The only methionine in this site sits on a helix, with an arginine one turn before it and an aspartate one turn after. It belongs to the target, a sialate O-acetylesterase domain-containing protein from Eucalyptus grandis, possibly represented here by a single domain. The binder is a 116-residue nanobody.

Target sequence: MVSRATAAVKSGGTIRALLWYQGESDTVVQADAEAYRTNMEKLIGDIRTDLNSPSLLIIQVALASGEGKFVDTVRSAQLGITLPNVKCVDAKGLDLKRDRLHLTTTSQVRLGSMLADAFLASR

Starting nanobody: QVQLVESGGGLVRTGGSLRLSCAASGSISSRYYFKWYRQAPGLQREWIATITSDGDIYYASSVEGRFTGSRENEETVYLYLNNLEPEDTAVYYCEVVDKYYGRSYWGQGTQVTVSS

Predicted complex (target, then binder):
């Protein structure tokens, strides 16, 4: 995994949402990309169980880029999720650094604003 | 405020074809993406396809090769249903999603019934 970014939104010691931007490394091996949906759904279920928060809001980012050639397979899973209280914003089109993998600083700020806006819109 | 209207459903025989459309009214921009779902009686809603704001199209494995999505413009998408089987009988729904806010709007659905 090239990057794993999760963030919890807390209020009064209670986790209100998880912000989820992962999957760039899952684009390298076909089997990993094809398993992404099942693995992501299991992880969300496990997190909800572990936090005793069965309706925990998850805001996921559909990848702008990936380490391997199966980016569209992972994006399909992210954009096709149907679990309740899981929202998806799409990072495709944000500016990437010269490595064509990592977001520019400006794009990271924009993504942060997108995630904040999605959280506020979901309340 | 966005309103979505699905259309094009109906009764068709096994092996037949239909074109569903989803038209948004109100102000939407190119940053919106569309999703198609279906729900058969007694089953959970099933994701079918996503048509992104930049024109990429993703399909559920259950329909890949038989269904084709397209985007006419910022406000209108189609879903072409080919080689229909009785198992494709469902209410088909369209959702439009703001890719920046995750806010979405749903249509009321259009019934597709496939007879043997």
């Amino acid at each position: 995994m090239v990057s794993r970014a999760t963030a919890a939104v807390k209020s009064g010691g209670t986790i209100r949402a998880l912000l989820w931007y992962q999957g760039e490394s899952d684009t390298v091996v076909q089997a990993d990309a094809e398993a992404y949906r099942t693995n992501m759904e299991k992880l969300i279920g496990d997190i909800r169980t572990d936090l005793n928060s069965p309706s925990l809001l998850i805001i996921q980012v559909a990848l702008a880029s990936g380490e391997g050639k199966f980016v569209d397979t992972v994006r399909s899973a992210q954009l096709g999720i149907t679990l309740p209280n899981v929202k998806c914003v799409d990072a495709k089109g944000l500016d990437l650094k010269r490595d064509r993998l990592h977001l520019t600083t400006t794009s990271q700020v924009r993504l942060g604003s997108m995630l904040a806006d999605a959280f506020l819109a979901s309340r | 405020q966005v309103q979505l209207v699905e259309s094009g459903g109906g009764l068709v025989r096994t092996g037949g074809s239909l074109r569903l459309s989803c038209a948004a009214s109100g102000s939407i921009s190119s940053r919106y993406y569309f999703k198609w779902y279906r729900q058969a009686p007694g089953l959970q809603r099933e994701w079918i396809a996503t048509i992104t704001s930049d024109g990429d199209i993703y399909y559920a494995s259950s329909v890949e090769g038989r269904f084709t999505g397209s985007r006419e413009n910022e406000e209108t998408v189609y879903l072409y249903l080919n080689n229909l089987e009785p198992e494709d009988t469902a209410v088909y729904y369209c959702e439009v999603v703001d890719k920046y806010y995750g806010r979405s709007y749903w249509g009321q659905g259009t019934q597709v019934t496939v007879s043997s």

Every structure and outcome here is a computed prediction, untested by experiment. Residues are numbered sequentially along each chain, without an antibody numbering scheme. Each step alters the current lead, the best nanobody so far.

## Step 1: Y33M

Tyr33, in the binder's CDR1 loop, becomes methionine. Its contacts are unknown because the starting design has no reliable placement on the target. Suppose the budget covers only variants predicted to bind better. Does Y33M qualify?

Result: It doesn't; predicted binding goes down. The variant cannot be placed reliably either, so contacts offer no explanation. Tyr33 stays.

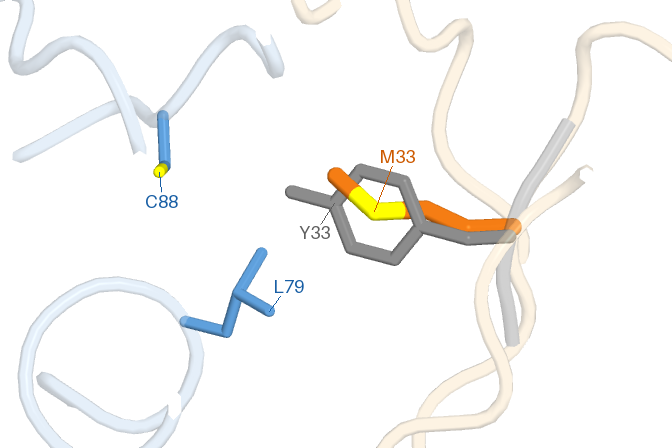
Y33M is shown with the target's Leu79 and Cys88, with the old side chain in gray, the new one in orange and target residues in blue. Each close-up shows one of several predicted models, with close polar atoms joined by dashes; the text follows the consensus of the predictions, so the two can differ.

## Step 2: G102A

Gly102 in CDR3, also without known contacts, gains a methyl group. In which direction does G102A push predicted binding?

Result: Sharply upward. The nanobody now has a credible pose, with Ala102 brushing the target's Lys87, Cys88, Val89 and Ala118. Such light contact seems too little to explain the gain, so alanine may also help by restricting a loop that glycine leaves flexible. This variant becomes the current lead.

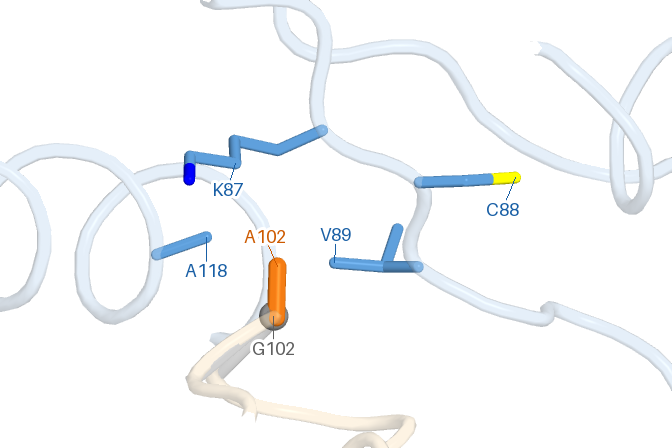
G102A is shown with the target's Lys87, Cys88, Val89 and Ala118.

## Step 3: K99R

Lys99 in CDR3 becomes arginine. The lysine rests against the target's Asp90, pairs with it backbone to backbone, and hydrogen-bonds to the backbone of the target's Lys92. Does K99R reduce predicted binding?

Result: Yes, severely, and the pose becomes uncertain. Arginine keeps the charge, so its larger, flatter tip may be hard to accommodate in this version of the loop. The change is dropped.

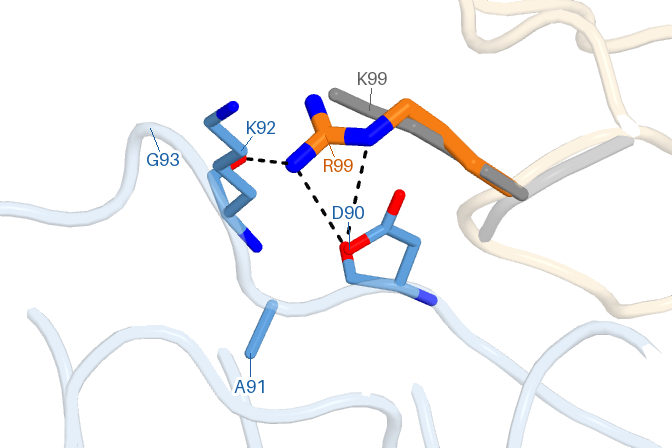
K99R is shown with the target's Asp90, Ala91, Lys92 and Gly93.

## Step 4: Y58D

Tyr58 in CDR2 becomes aspartate. The tyrosine lies along a target helix, against Asp72, Ser76 and Leu79, and hydrogen-bonds to Asp72 and Arg75. Would the Y58D variant be expected to lose grip?

Result: Yes, its modelled grip loosens greatly, and no dependable pose remains. Aspartate probably cannot replace the ring's broad contact, and it brings a negative charge toward the target's Asp72. Tyr58 is kept.

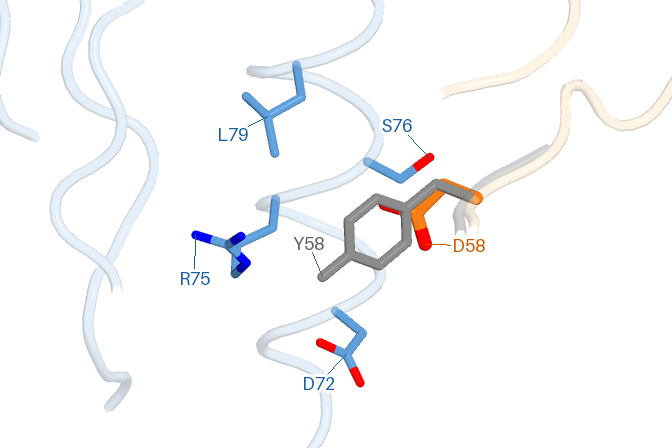
Y58D, laid onto the earlier design's pose, is shown with the target's Asp72, Arg75, Ser76 and Leu79.

## Step 5: T50N and D54Y

Both changes fall in CDR2. Thr50 touches the target's Leu79 and hydrogen-bonds to its backbone, while Asp54 forms a salt bridge with the target's Lys92. If only predicted gains earn a place in the budget, does this pair qualify?

Result: It doesn't; predicted binding falls steeply and the placement is lost. Asparagine may fit poorly against the leucine, or tyrosine may be too bulky beside the lysine. The effects cannot be separated, and neither change is kept.

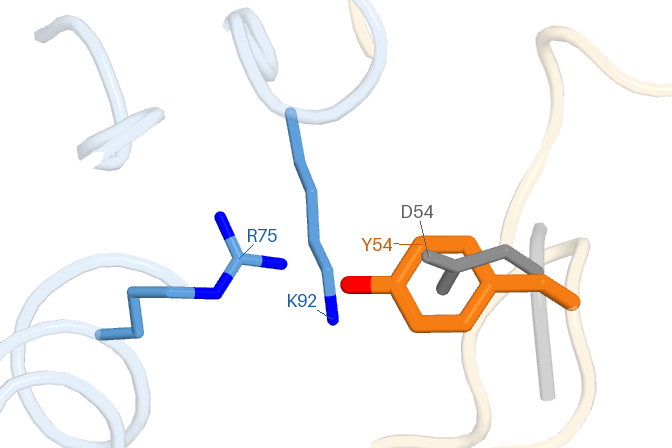
D54Y, laid onto the earlier design's pose, is shown with the target's Arg75 and Lys92.

## Step 6: R31S and K99R

Arg31 in CDR1, which has no lasting contact with the target, becomes serine. Lys99, bonded to the target's Asp90 and Lys92, again becomes arginine. Which way does the pair push predicted binding?

Result: Far downward, with no trustworthy pose. K99R does much the same alone, so this shows only that R31S fails to rescue it. The current lead stands.

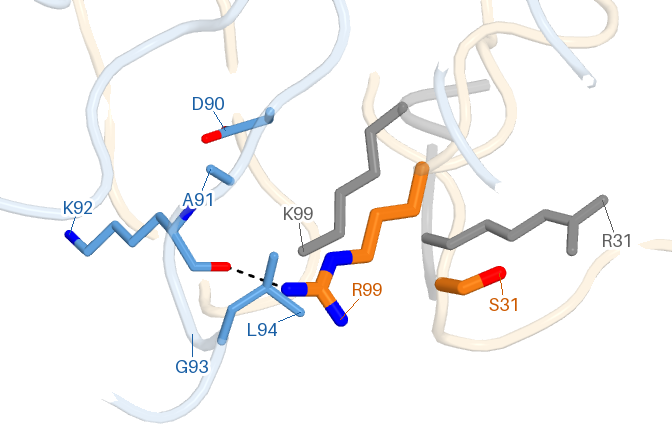
K99R and R31S are shown with the target's Asp90, Lys92 and Leu94.

## Step 7: K99F

The same binder lysine, lying against the target's Asp90, now becomes phenylalanine. Does K99F reduce predicted binding?

Result: Yes, by a wide margin, and the nanobody no longer settles into a clear position. A rigid, uncharged ring is probably a poor neighbor for an aspartate and the polar backbone around it. The change is discarded.

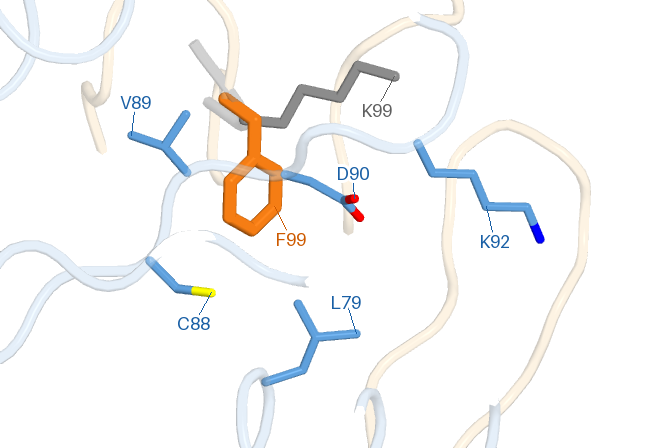
K99F is shown with the target's Leu79, Cys88, Val89, Asp90 and Lys92.

## Step 8: D54S

Serine replaces the binder's Asp54, the salt-bridge partner of the target's Lys92. Would this variant be expected to lose grip?

Result: No, its predicted grip stays about the same. Ser54 only grazes Lys92, so the salt bridge appears dispensable, perhaps because water competes for both charges. With no clear gain, the current lead keeps Asp54.

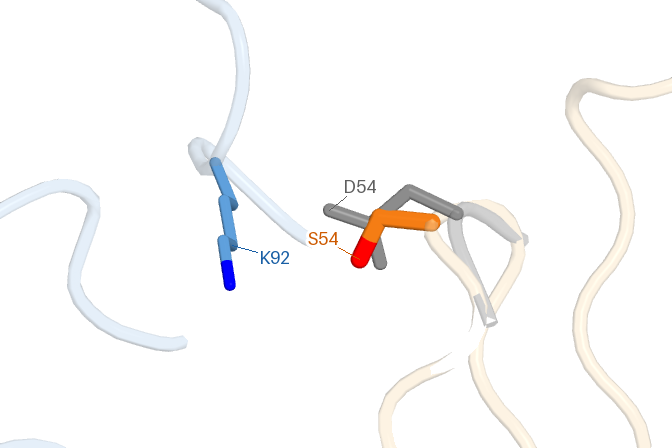
D54S is shown with the target's Lys92.

## Step 9: D98N and K99R

Asp98 in CDR3, which makes no consistent target contact, becomes neutral asparagine. Next door, Lys99, bonded to the target's Asp90 and Lys92, becomes arginine. Does this pair qualify for a budget reserved for predicted improvements?

Result: It qualifies; predicted binding goes up. Arg99 keeps the backbone hydrogen bonds and adds a salt bridge to the target's Asp90, while Asn98 stays off the target. The binder's Tyr101 gains contact with the target's Ala118, and its Tyr100 leaves the target's Arg110.

Only D98N separates this variant from step 3, so it is what makes the arginine acceptable. Perhaps Asp98 diverts the arginine or favors a different loop shape. D98N is not tried alone, and both changes enter the current lead.

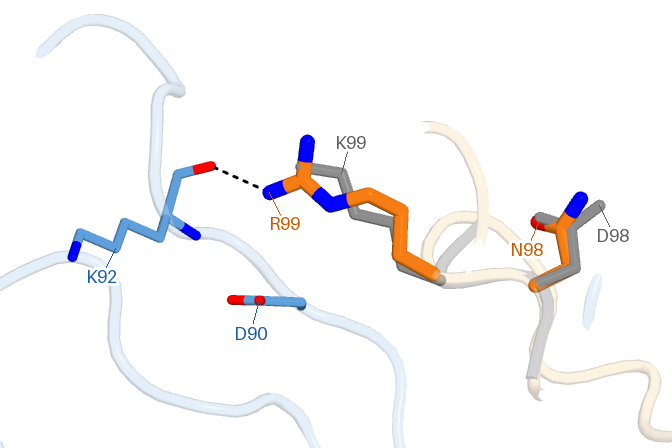
K99R and D98N are shown with the target's Asp90 and Lys92.

## Step 10: D54W and A102W

Tryptophan replaces both the binder's Asp54, paired with the target's Lys92, and its Ala102, which now rests against the target's Lys87. In which direction does predicted binding move?

Result: Steeply downward, leaving no convincing pose. Since step 8 suggests that the charge at position 54 is expendable, bulk is the likelier problem, though either ring could be responsible. Both changes are dropped.

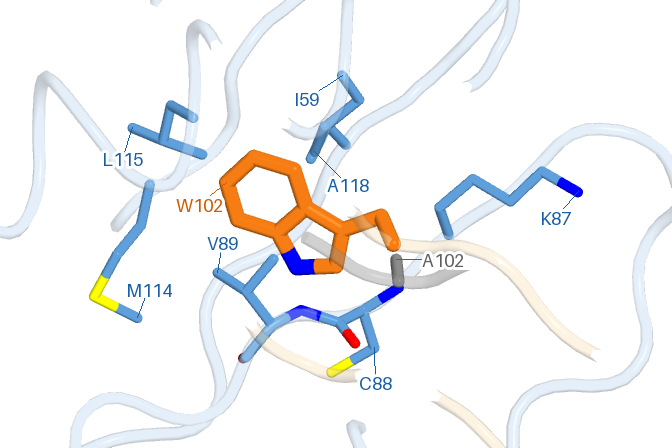
A102W, laid onto the earlier design's pose, is shown with target residues including Lys87, Val89, Met114 and Ala118.

## Step 11: Y100W

Tyr100 in CDR3, which leans on the target's Met114, becomes tryptophan. Does Y100W reduce predicted binding?

Result: Yes, it does. Trp100 touches the target's Leu94 and Arg110 as well as Met114, but the binder's Arg99 loses its salt bridge to Asp90. The larger ring may gain its extra contact by displacing its neighbor. Tyr100 remains.

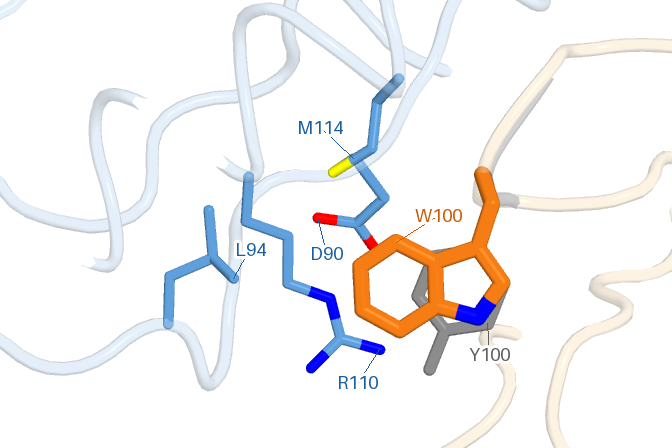
Y100W is shown with the target's Asp90, Leu94, Arg110 and Met114.

## Step 12: R31S

The binder's Arg31, still without a persistent target contact, becomes serine, this time as the sole change. Would the variant be expected to lose grip?

Result: No, its predicted grip tightens. Ser31 makes no lasting contact either, so the interface does not explain the gain; an indirect effect on loop shape or charge is possible. R31S joins the current lead.

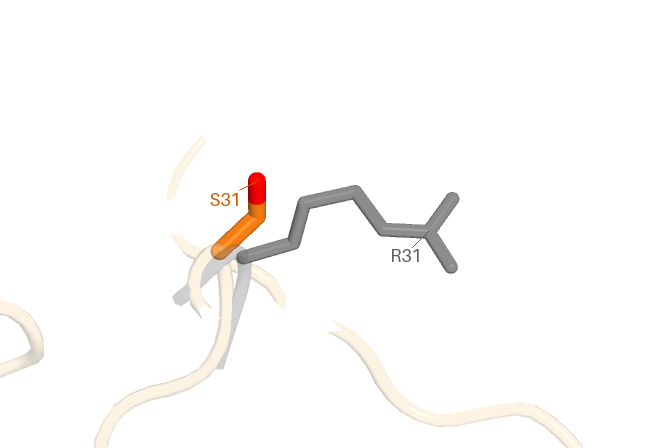
R31S is shown with no target residue close enough to be drawn.

## Step 13: Y101W

Tyr101 in CDR3 becomes tryptophan. The tyrosine lies against Asp117 and Ala118 on a target helix. With funds only for predicted gains, does Y101W qualify?

Result: It doesn't; predicted binding drops heavily and the pose becomes unreliable. The space beside the helix may fit a single ring but not a fused pair. Tyr101 stays.

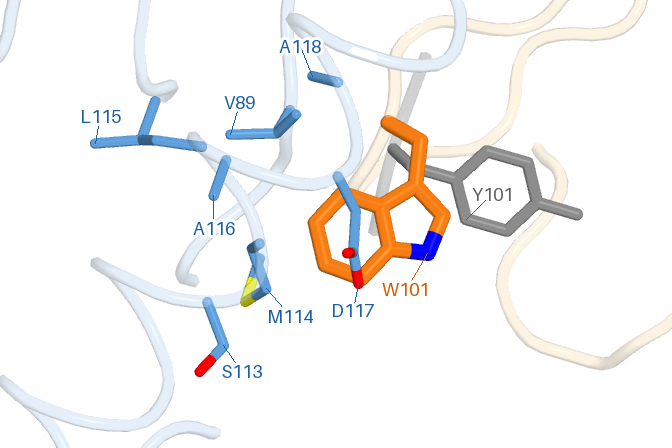
Y101W, laid onto the earlier design's pose, is shown with target residues including Val89, Met114, Asp117 and Ala118.

## Step 14: Y33M

Methionine is tried again at binder position 33. In the current lead, Tyr33 presses against the target's Leu79 and hydrogen-bonds to the backbone of Cys88. Which way does Y33M push predicted binding now?

Result: Strongly downward. Met33 still meets Leu79, as Thr50 now does, but the bond to Cys88 is gone. The binder's Lys35 also loses its hold on the target's Gly80 and Ile81, and its Asp54 fits less closely against Lys92. Tyrosine seems to steady this region by combining a greasy ring with a hydroxyl, and it is retained.

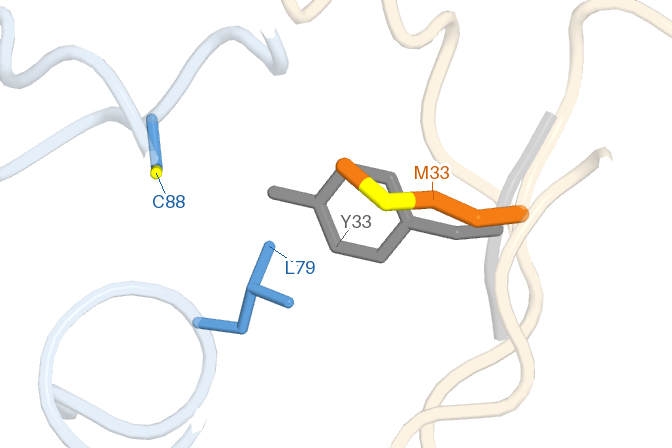
Y33M is shown with the target's Leu79 and Cys88.

## Step 15: Y100L

Leucine replaces the binder's Tyr100 against the target's Met114. Does Y100L reduce predicted binding?

Result: Yes, greatly. Leu100 still touches Met114, but the binder's Arg99 loses its salt bridge to Asp90 and its Tyr58 eases away from the target's Arg75. Tryptophan costs the same salt bridge, which suggests that tyrosine's particular shape helps position the loop. The current lead is unchanged.

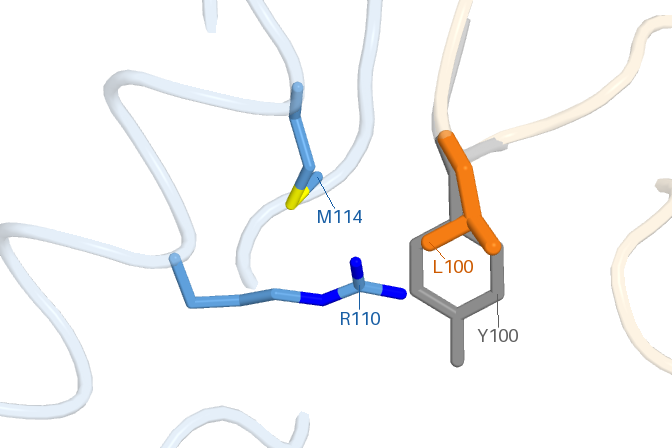
Y100L is shown with the target's Arg110 and Met114.

## Step 16: R99W and R103K

In CDR3, tryptophan replaces Arg99, which bonds to the target's Asp90 and Lys92. Lysine replaces Arg103, which just skims the target's Ala121. Would this variant be expected to lose grip?

Result: Yes, its modelled grip loosens greatly. Trp99 keeps the backbone pairing with Asp90 and reaches the target's Met114, but gives up the salt bridge and the bond to Lys92. Lys103 skims Ala121 as before.

The binder's Tyr100 gains a hydrogen bond to the target's Asp117 and its Thr50 meets Leu79, while its Lys35, Tyr58 and Tyr101 each lose some contact. Step 7 makes the aromatic ring the likelier cause, though it is not isolated here. Neither change is kept.

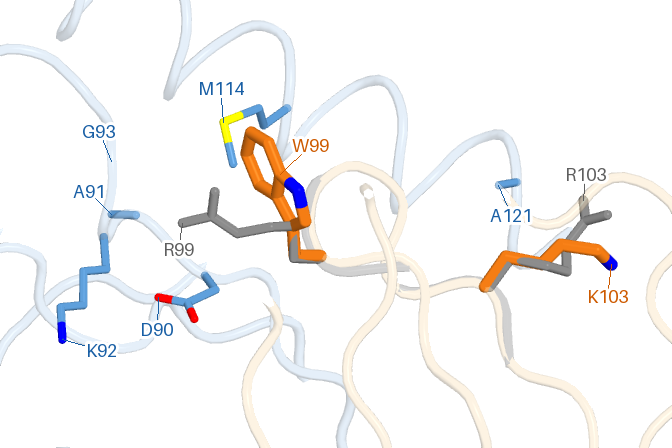
R99W and R103K are shown with target residues including Asp90, Lys92, Met114 and Ala121.

## Step 17: Y58R

Arginine replaces the binder's Tyr58, which covers the target's Asp72, Arg75, Ser76 and Leu79 and hydrogen-bonds to the first two. Does Y58R qualify when only predicted improvements are affordable?

Result: It doesn't; predicted binding falls sharply and no firm placement survives. Both charges now fare poorly here. With an acid and a base side by side, this target patch probably prefers a neutral ring that can hydrogen-bond to both. Tyr58 stays.

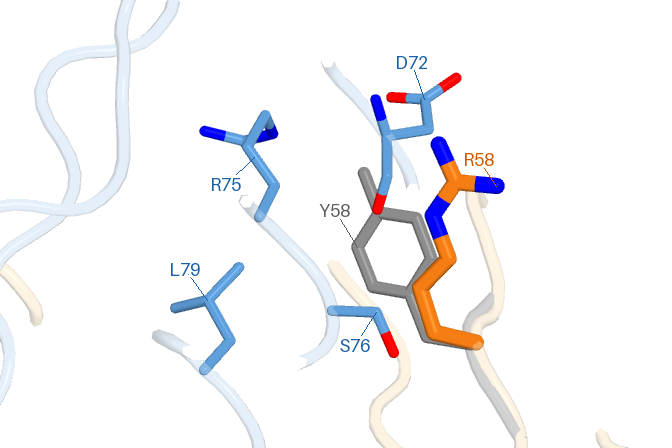
Y58R, laid onto the earlier design's pose, is shown with the target's Asp72, Arg75, Ser76 and Leu79.

## Step 18: Y59F and Y100D

Tyr59 in CDR2, in faint contact with the target's Ser76, becomes phenylalanine. The binder's Tyr100, against the target's Met114, becomes aspartate. In which direction does the pair push predicted binding?

Result: Far downward, with the pose left unresolved. A short, charged side chain is a poor match for methionine, and the other replacements of Tyr100 also lower predicted binding. Y100D is therefore the main suspect, although Y59F is not tested separately. Both are dropped.

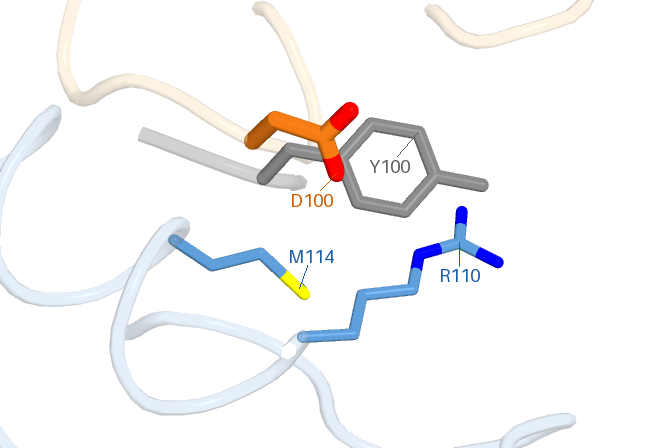
Y100D is shown with the target's Arg110 and Met114.

## What this target wants

The best design comes from step 12 and carries R31S, D98N, K99R and G102A. It is predicted to bind far better than the start, with a confidently modelled interface.

Final nanobody: QVQLVESGGGLVRTGGSLRLSCAASGSISSSYYFKWYRQAPGLQREWIATITSDGDIYYASSVEGRFTGSRENEETVYLYLNNLEPEDTAVYYCEVVNRYYARSYWGQGTQVTVSS

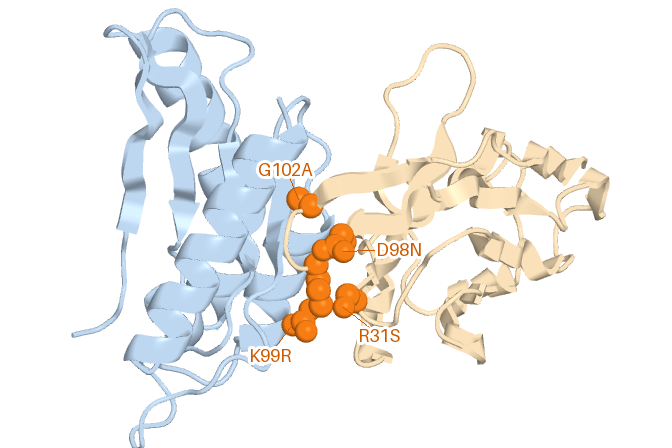
The final complex is shown with the target in pale blue, the binder in pale orange and side chains that differ from the start as orange spheres.

Around the target's Leu79, the predictions favor tyrosines that offer both a ring and a hydrogen bond. The binder's Tyr33 reaches the backbone of Cys88, and its Tyr58 bridges Asp72 and Arg75. The binder's Lys35 and Thr50 add hydrogen bonds to the target's backbone, while framework residues Tyr37 and Trp47 extend the contact, although none of these supporting residues is varied alone.

At the target's Asp90, the predictions favor a long, positive side chain at binder position 99, with arginine preferred only alongside Asn98. They also favor Tyr100 against the target's Met114, Tyr101 against its Asp117 and Ala118, alanine over glycine at binder position 102, and serine at position 31 for reasons that remain unclear. The binder's Asp54 and Asp56 both pair with the target's Lys92, though serine does about as well at position 54.

The predictions argue against methionine at binder position 33, either charge at 58, aromatic rings at 99, and tryptophan at 100 or 101, as well as leucine at 100. Large rings at 54 and 102 and aspartate at 100 also look unfavorable, though they appear only in combinations.